Antibody variants against ThiS

The target is ThiS, a thiamine biosynthesis protein from a Gammaproteobacteria bacterium. Its site comprises a helical segment, the adjoining loops and nearby strands.

Target sequence: MLGSSPIKIFINGDLKKFPQETNIVSVLESLNISSKHIAIEINESLVFRSYWEETHLKDGDKVEIVKAIGGG

Starting antibody Fv: VH: EVQLVESGGGVVQPGRSLRLSCAASGFTFSDYLMHWVRQAPGKGLEWVAVIGSSGTAKYYADSVKGRFTISRDNSKSTLYLQMNNLRAEDTAVYYCARDYYLAGGPEPPNSPAFAYWGQGTLVTVSS VL: QSVLTQPPSVSAAPGQKVTISCSGSSSNIGRLGVSWYQQLPGTAPKLLIYDNNKRASGIPDRFSGSKSGTSATLGITGLQTGDEADYYCGTGDVFDPIFVFGGGTKLTVL

Predicted structure:
Amino acid sequence: MLGSSPIKIFINGDLKKFPQETNIVSVLESLNISSKHIAIEINESLVFRSYWEETHLKDGDKVEIVKAIGGG
Amino acid sequence: EVQLVESGGGVVQPGRSLRLSCAASGFTFSDYLMHWVRQAPGKGLEWVAVIGSSGTAKYYADSVKGRFTISRDNSKSTLYLQMNNLRAEDTAVYYCARDYYLAGGPEPPNSPAFAYWGQGTLVTVSS
Amino acid sequence: QSVLTQPPSVSAAPGQKVTISCSGSSSNIGRLGVSWYQQLPGTAPKLLIYDNNKRASGIPDRFSGSKSGTSATLGITGLQTGDEADYYCGTGDVFDPIFVFGGGTKLTVL
């Protein structure tokens, strides 16, 4: 085998495939999403921004990318 | 035993620079995010900065953004804070603190907490 | 003014109980875990509670934490004179990569 099976995760309800060991930063880069003024939930649990690089996704995870409204 | 030992504090004039170090031992330094927290004399705690376990992600409080740089050398188990253009309001005891989250752990983190702190090093900025 | 609001001081007699409040907003306490710290005079802070209600290693069960809405509470029962200290709450923010402490509460045991 040349590589690991991809994981399948839901991004705002849409199923997408990613490599094994994908973290939140890699997901945002793959989707060309700016990290400014957004929040990330995995399985209805918020992930603090400083932990995004260390947080790896698993097959079946439900990811919600939420944009802030208004100035902060 | 987990130990964090800050050094590099002292008395400096406004506009000058100072570099703080925090020597870590008793744990795998590269597995943890690290923070700086300060406390002005007679005042409360103020969070200053965080650095990710690899040294790539860095975030700062607005009060120091653009003047302070957090860094780490995982081969020396050492955390640094480069403080430039110091002001009187930067006068404080500076603590290094270890994030409780083991990087790469199975649960998504919700918010930081600091179970291990150094003894602090005093920085005094005065004319 | 701190983003997280704590009373400046509280007091009670030995053996009694006290609560210390920490008021924030929907972007911090409302969505993220709260930690509590004790700082004895001349020492570094010590973690008491993390993730709203979990005690740190070695912390006796007379220390407790809870959260409702955008407010968190530290409870201390069986007060001892050694509990005289400053107490701080802390949490992150949902949208900004920052951490904040409350202004601190001085506990006096009379």
């Amino acid at each position: 085998m040349l590589g690991s099976s991809p994981i399948k995760i839901f991004i705002n309800g849409d199923l997408k495939k990613f490599p094994q060991e994908t973290n939140i930063v890699s997901v945002l880069e793959s989707l060309n999403i700016s990290s400014k003024h957004i929040a990330i939930e995995i399985n209805e649990s918020l992930v603090f921004r400083s932990y995004w690089e260390e947080t790896h996704l698993k097959d079946g995870d439900k990811v919600e990318i939420v944009k802030a409204i208004g100035g902060g | 035993e987990v130990q964090l030992v800050e050094s590099g504090g002292g008395v400096v004039q406004p506009g000058r620079s100072l570099r703080l170090s925090c020597a870590a031992s008793g744990f795998t330094f590269s597995d943890y995010l690290m923070h700086w927290v300060r406390q002005a004399p007679g005042k409360g705690l103020e969070w200053v900065a965080v650095i990710g376990s690899s040294g790539t992600a860095k975030y700062y409080a607005d009060s120091v953004k653009g003047r302070f740089t957090i860094s780490r050398d995982n081969s020396k188990s050492t955390l640094y804070l480069q403080m430039n253009n110091l002001r009187a309001e930067d006068t404080a005891v500076y603590y290094c603190a270890r994030d409780y989250y083991l990087a790469g752990g199975p649960e998504p983190p919700n918010s930081p907490a600091f179970a291990y702190w150094g003894q602090g090093t005093l920085v005094t900025v005065s004319s | 003014q701190s983003v997280l609001t704590q009373p400046p001081s509280v007091s009670a007699a030995p053996g009694q109980k006290v609560t210390i409040s920490c008021s924030g907003s929907s972007s911090n306490i409302g969505r993220l875990g709260v930690s509590w710290y004790q700082q004895l005079p001349g020492t570094a802070p010590k973690l008491l509670i993390y993730d709203n209600n979990k005690r740190a290693s070695g912390i006796p069960d007379r220390f407790s934490g809870s959260k409702s809405g955008t407010s968190a509470t530290l409870g201390i029962t069986g007060l001892q004179t050694g509990d005289e200290a400053d107490y701080y709450c802390g949490t992150g923010d949902v949208f900004d990569p920052i951490f904040v402490f409350g202004g601190g509460t001085k506990l006096t045991v009379l």

Binder residues are marked HC (heavy chain) or LC (light chain), and unmarked residues belong to the target. Numbering is sequential along each chain, not by an antibody scheme. All structures and binding outcomes here are computed predictions, not measurements. Each variant is built on and compared with the reference, the best design so far.

1. Q: Is it true, as my colleague thinks, that HC p.Tyr59Arg with HC p.Gly104Ser weakens predicted binding? A: Yes, it does. HC Tyr59 rests against Arg49 and Ser50, HC Gly104 grazes Glu54, and the variant cannot be placed reliably. An arginine beside Arg49 may be repelled, though neither mutation is tested alone. Both are dropped.

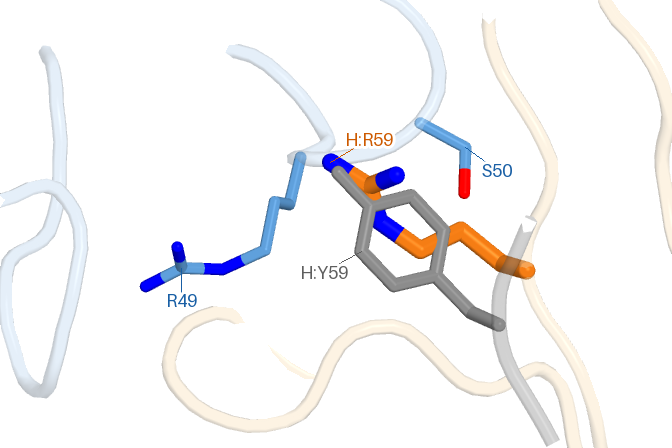
HC p.Tyr59Arg beside Arg49 and Ser50, with the old side chain gray, the new one orange and target residues blue. These views use one predicted model apiece and draw its polar contacts as dashes; some don't hold up in repeat predictions, and the text doesn't count them.

2. Q: Would HC p.Pro109Asn with LC p.Phe95Tyr be a gain or a loss? A: A predicted loss, so the reference stands. HC Pro109 lies against Tyr51, and LC Phe95 against His37, Ile38, Ala39 and Ala68. Added polarity may suit these packing positions poorly, but the variant's placement is too uncertain to tell.

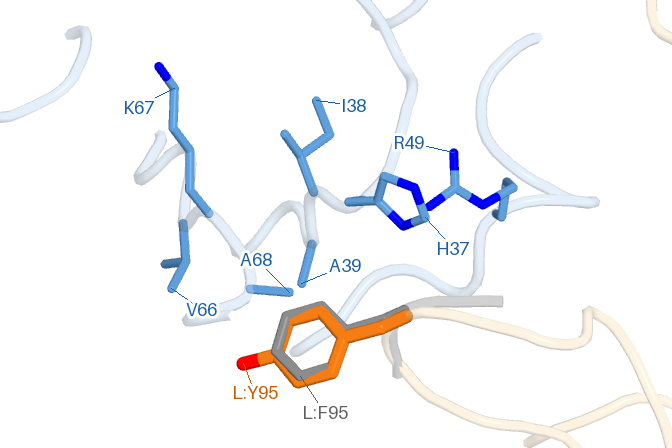
LC p.Phe95Tyr with target His37, Ile38, Ala39 and Ala68.

3. Q: Up, down or flat: where do HC p.Leu33Met, HC p.Tyr100Phe, HC p.Pro109Gly and LC p.Gly92Tyr send predicted binding? A: Down, and none is kept. HC Leu33 contacts Ser50, Tyr51 and Glu54, and glycine at HC 109 leaves no side chain to meet Tyr51. Disturbed helix packing is plausible, although no dependable complex emerges to show it.

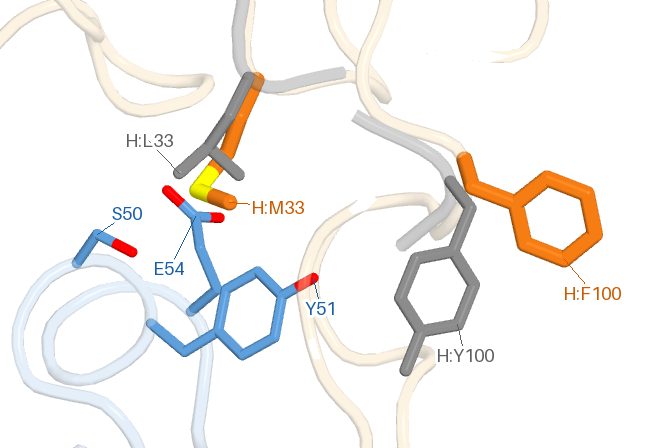
HC p.Leu33Met and HC p.Tyr100Phe with target Ser50, Tyr51 and Glu54.

4. Q: What do HC p.Tyr101Phe, HC p.Pro109Val, LC p.Asp96Ser and LC p.Pro97Val do to binding? A: Nothing notable is predicted, and the reference stays. Both new HC residues still meet Tyr51, and HC Val109 adds a backbone hydrogen bond with Phe48. LC Val97 loses the proline's contact with Arg49, but LC Ile98 takes it up, perhaps compensating.

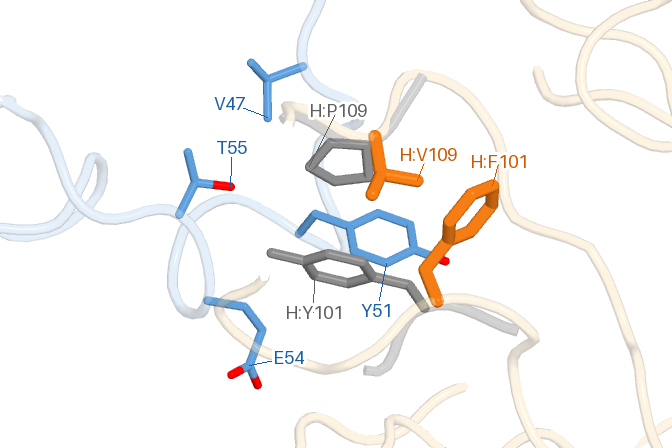
HC p.Pro109Val and HC p.Tyr101Phe with target Val47, Tyr51, Glu54 and Thr55.

5. Q: Is HC p.Pro109Arg with LC p.Asp93Ser harmful or helpful to the complex? A: Helpful, by prediction, and both enter the reference. HC Arg109 keeps the Tyr51 contact and bonds backbone to backbone with Phe48, which LC 93 only brushes before and after. HC Asn110 gains Leu46, HC Pro112 gains Tyr51 and LC Phe95 gains Val66, while HC Tyr101 leaves Tyr51 and LC Phe95 loses its backbone bond to Arg49. HC Val109 also makes the Phe48 bond, so that alone probably does not explain the gain.

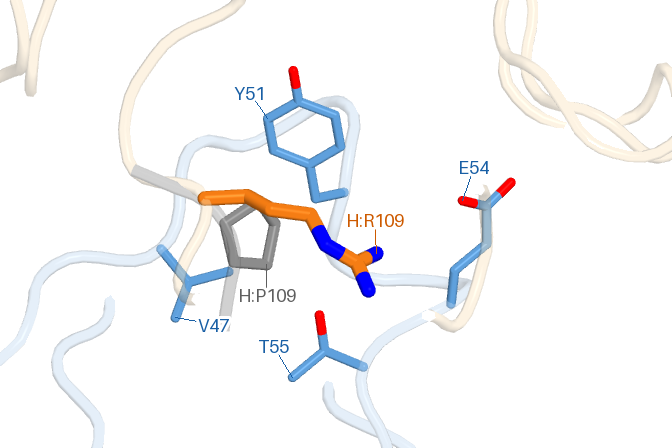
HC p.Pro109Arg with target Val47, Tyr51, Glu54 and Thr55.

6. Q: How does the variant with HC p.Asp99Met, LC p.Arg31Tyr, LC p.Asp96Met and LC p.Ile98Tyr compare with the reference? A: It is predicted to bind far more weakly and is discarded. HC Asp99 hydrogen-bonds to Tyr51, and LC Arg31 forms a salt bridge with Glu41. Removing those charged partners may be why the variant finds no clear placement.

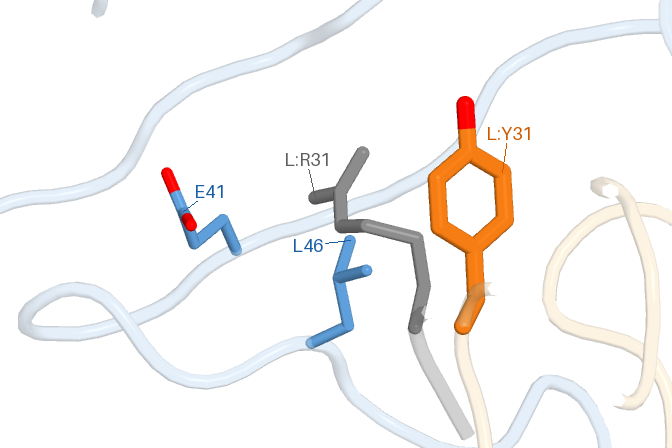
LC p.Arg31Tyr with target Glu41 and Leu46.

7. Q: My colleague expects poorer binding from HC p.Ser53Thr with LC p.Leu32Val; do you agree? A: No, predicted binding is stronger, and both carry forward. HC Thr53 preserves serine's hydrogen bonds to Glu54 and adds packing there, plausibly through its extra methyl. The shorter LC Val32 gives up most contact with Leu46, while HC Tyr101 regains Tyr51 and HC Pro112 loses it. Neither mutation can take sole credit.

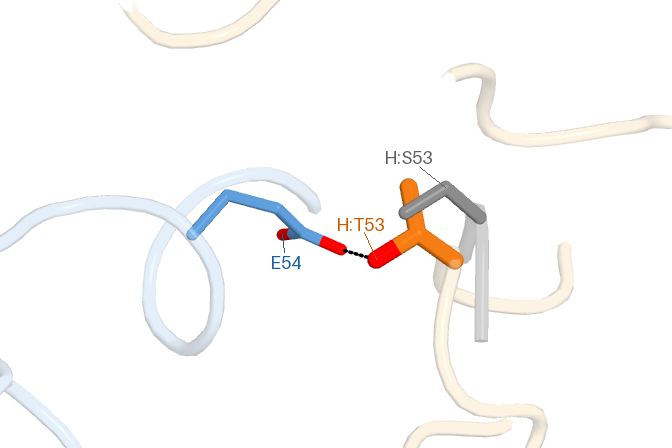
HC p.Ser53Thr with target Glu54.

8. Q: Would HC p.Val50Ile with LC p.Ile98Tyr be a gain or a loss? A: Neither, as modelled, so both are left behind. The larger HC Ile50 presses on Ser50 and LC Pro97 gains a backbone hydrogen bond there, but HC Leu33 loses Ser50, suggesting an even trade. LC 98 still only skims Phe48.

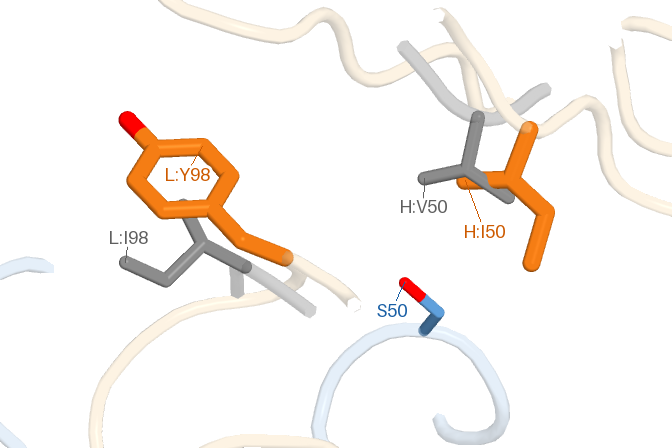
HC p.Val50Ile and LC p.Ile98Tyr with target Ser50.

9. Q: Up, down or flat: how do HC p.Tyr101Gln, HC p.Arg109Asp, LC p.Val94Trp and LC p.Asp96Thr move predicted binding? A: Sharply down, and none survives. In the reference, HC Tyr101 meets Tyr51, HC Arg109 meets Val47 and Thr55, and LC Val94 meets Leu46. A short aspartate may lose packing and a tryptophan may crowd Leu46, but there is no trustworthy structure to check.

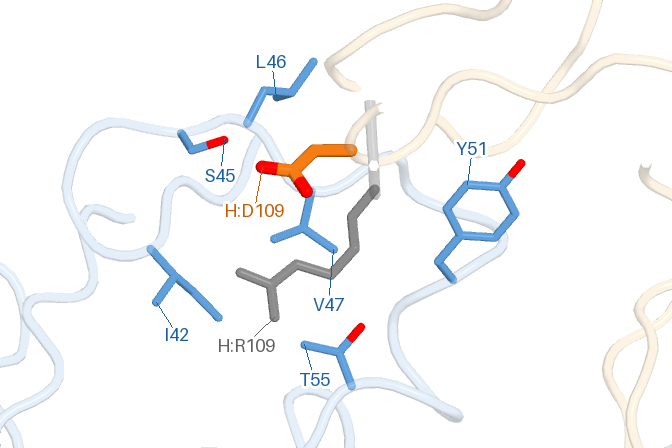
HC p.Arg109Asp, overlaid on the reference pose, with target Leu46, Val47, Tyr51 and Thr55.

10. Q: What does HC p.Gly104Phe with LC p.Ser93Phe do to binding? A: It strengthens predicted binding, giving a new reference. HC Gly104 has no stable contact, whereas the new ring lies against Glu54 and His56. LC 93 remains at the edge of Phe48, and LC Val94 loses its Leu46 packing. The added HC surface is the likelier cause, though it is not isolated.

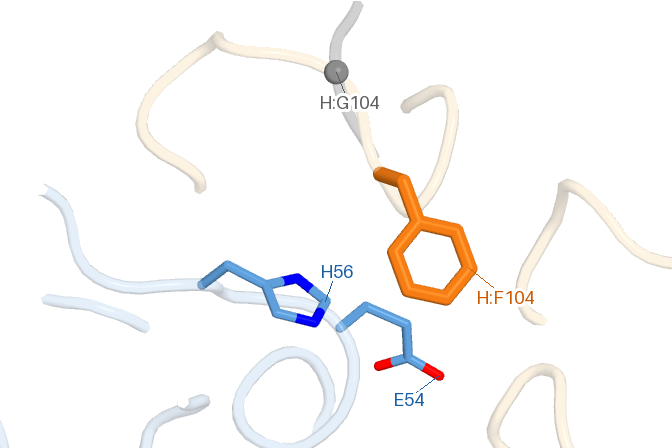
HC p.Gly104Phe with target Glu54 and His56.

11. Q: Is HC p.Asp99Glu with HC p.Ser111Asn harmful or helpful? A: Harmful in the prediction, so both are dropped. HC Glu99 still hydrogen-bonds to Tyr51, but HC Tyr101 loses that residue, and HC 111 loses its faint contact with Phe48 and Tyr51. LC Val94 does regain Leu46. The longer side chains may unsettle the fit around Tyr51.

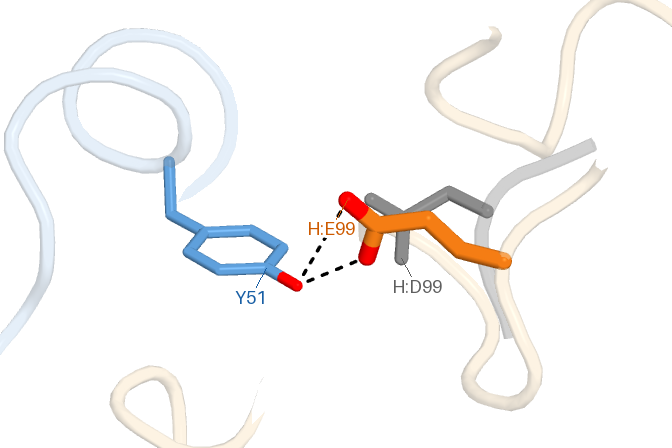
HC p.Asp99Glu with target Tyr51.

12. Q: How does the variant with HC p.Arg109Asn and HC p.Pro112Gly compare with the reference? A: Its computed binding is far weaker, and it is set aside. HC Arg109 lies along Tyr51 and hydrogen-bonds to Thr55, while HC Pro112 sits on Phe48. The variant has no convincing placement, perhaps because smaller residues remove packing and glycine loosens the loop.

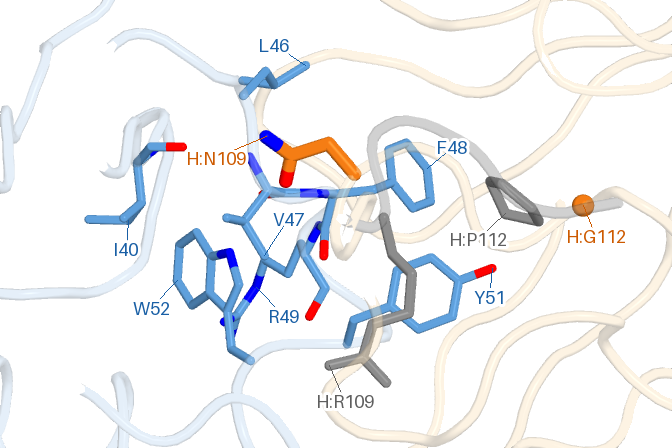
HC p.Arg109Asn and HC p.Pro112Gly, overlaid on the reference pose, with target Val47, Phe48 and Tyr51.

13. Q: Does HC p.Phe104His with LC p.Ile98Phe weaken predicted binding, as my colleague suspects? A: No, it is comparable, and the reference is unchanged. HC His104 only grazes Glu54 and His56, where phenylalanine packs, and LC 98 stays marginal to Phe48. Close packing at HC 104 may therefore be dispensable.

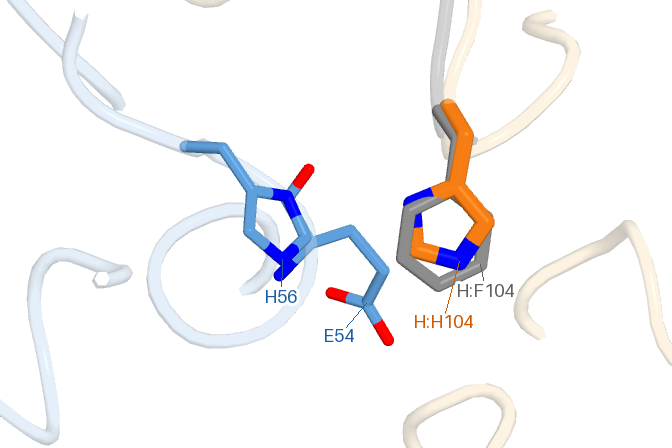
HC p.Phe104His with target Glu54 and His56.

14. Q: Would HC p.Ala57Ser, HC p.Tyr59Phe, HC p.Tyr100Lys and LC p.Val94Leu together be a gain or a loss? A: A predicted gain, and all are retained. HC Ser57 brings a hydroxyl and gains a hydrogen bond to Glu53. HC Phe59 gives up a hydrogen bond to Arg49 but still covers Arg49 and Ser50. The longer LC Leu94 turns glancing contacts with Ala39 and Leu46 into packing, and LC Val32 settles on Phe48. HC 100 has no lasting contact either way. The Glu53 bond and fuller nonpolar packing may both contribute.

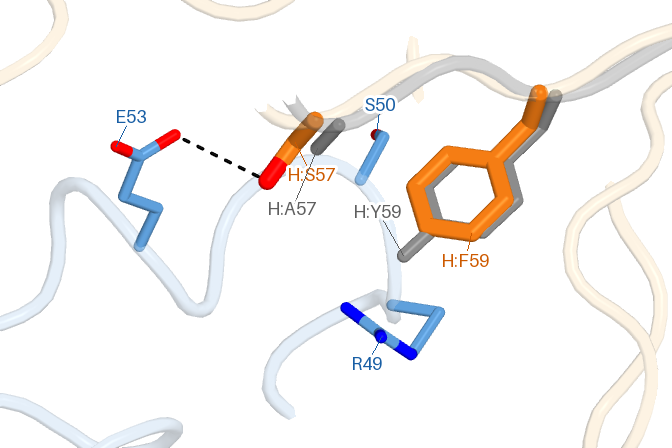
HC p.Tyr59Phe and HC p.Ala57Ser with target Arg49, Ser50 and Glu53.

15. Q: Up, down or flat: how does HC p.Ser57Asn with LC p.Phe95Gln affect predicted binding? A: Down, so neither stays. HC Asn57 loses the Glu53 bond. LC Phe95 spans His37, Ile38, Ala39, Val66, Lys67 and Ala68, whereas glutamine meets only His37 and Ile69. A polar amide probably covers this largely nonpolar patch less well than a ring.

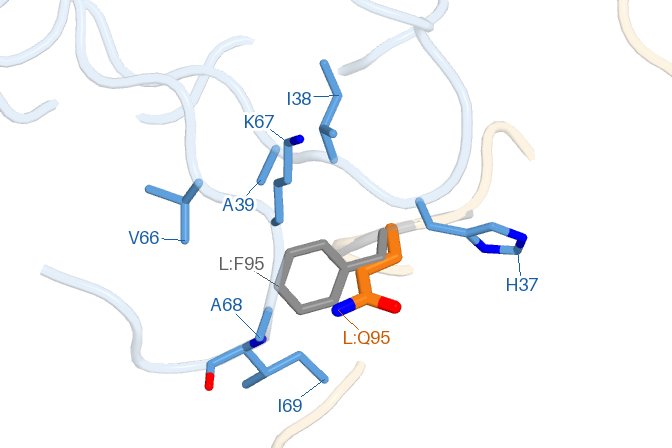
LC p.Phe95Gln with target His37 to Ala39 and Val66 to Ile69.

16. Q: What does HC p.Val50Thr with HC p.Tyr101Phe do to binding? A: Predicted binding holds steady, and the reference remains. Packing fades to light contact between HC 50 and Ser50 and between HC 101 and Tyr51, and LC Val32 loses Phe48. These contacts do not explain the level result.

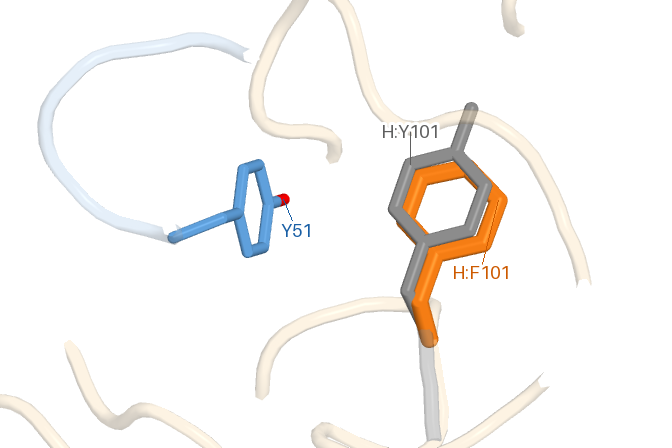
HC p.Tyr101Phe with target Tyr51.

17. Q: Is HC p.Tyr101Phe with LC p.Ala56Pro harmful or helpful? A: Roughly neutral, as computed, and neither is adopted. HC Phe101 again eases away from Tyr51, HC Arg109 gains a hydrogen bond to Thr55, and LC 56 makes no consistent contact. The HC Tyr101 hydroxyl appears unnecessary.

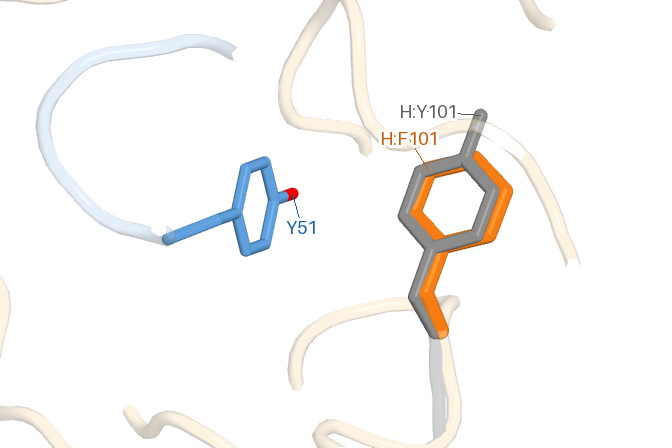
HC p.Tyr101Phe beside target Tyr51.

18. Q: How does the variant with HC p.Gly52Asp and HC p.Thr56Pro compare with the reference? A: It is predicted to bind more weakly and is not kept. HC Asp52 puts negative charge beside Glu53 and Glu54. HC Ser54 and HC Ser57 lose their bonds to Glu53, and HC Leu33 loses Glu54. Repulsion is a likely cause, though proline could also reshape the loop.

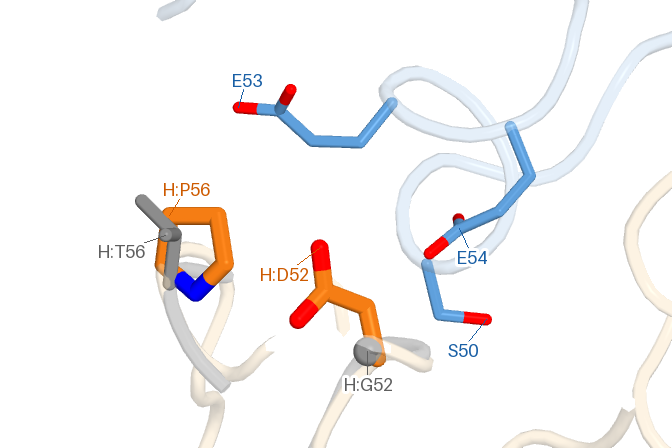
HC p.Gly52Asp and HC p.Thr56Pro with target Ser50, Glu53 and Glu54.

The best design overall is variant 14, which also carries the mutations of variants 5, 7 and 10. It has a confidently modelled interface and is predicted to bind far better than the start.

Final sequence: VH: EVQLVESGGGVVQPGRSLRLSCAASGFTFSDYLMHWVRQAPGKGLEWVAVIGTSGTSKFYADSVKGRFTISRDNSKSTLYLQMNNLRAEDTAVYYCARDKYLAFGPEPRNSPAFAYWGQGTLVTVSS VL: QSVLTQPPSVSAAPGQKVTISCSGSSSNIGRVGVSWYQQLPGTAPKLLIYDNNKRASGIPDRFSGSKSGTSATLGITGLQTGDEADYYCGTGFLFDPIFVFGGGTKLTVL

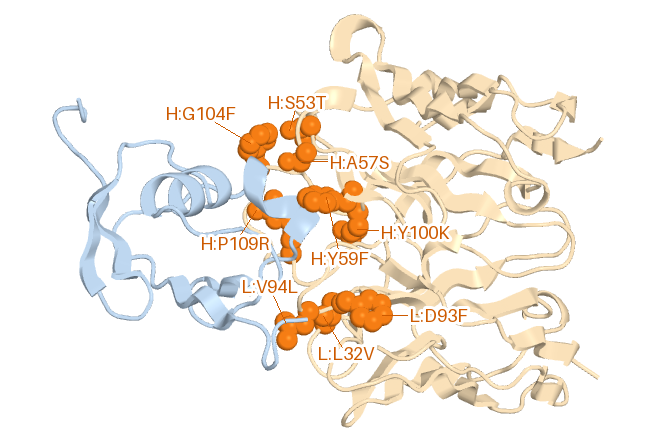
The final complex, with the target pale blue, the binder pale orange and side chains that differ from the start as orange spheres.

Because mutations are always combined, what this target wants at each position is an inference. Along the helix, the predictions favor small hydroxyl side chains at HC 53, 54 and 57 for Glu53 and Glu54, leucine at HC 33 and aspartate at HC 99 for Tyr51, and rings at HC 59 and 104. Around Phe48 and Tyr51, they favor arginine at HC 109 and proline at HC 112. Over Leu46 and the strands, they favor leucine at LC 94 and phenylalanine at LC 95.

The predictions tolerate conservative changes at HC 50 and 101 and aromatic residues at LC 98. They disfavor negative charge beside Glu53 and Glu54, positive charge at HC 59 facing Arg49, added polarity at LC 95, and asparagine, aspartate or glycine at HC 109.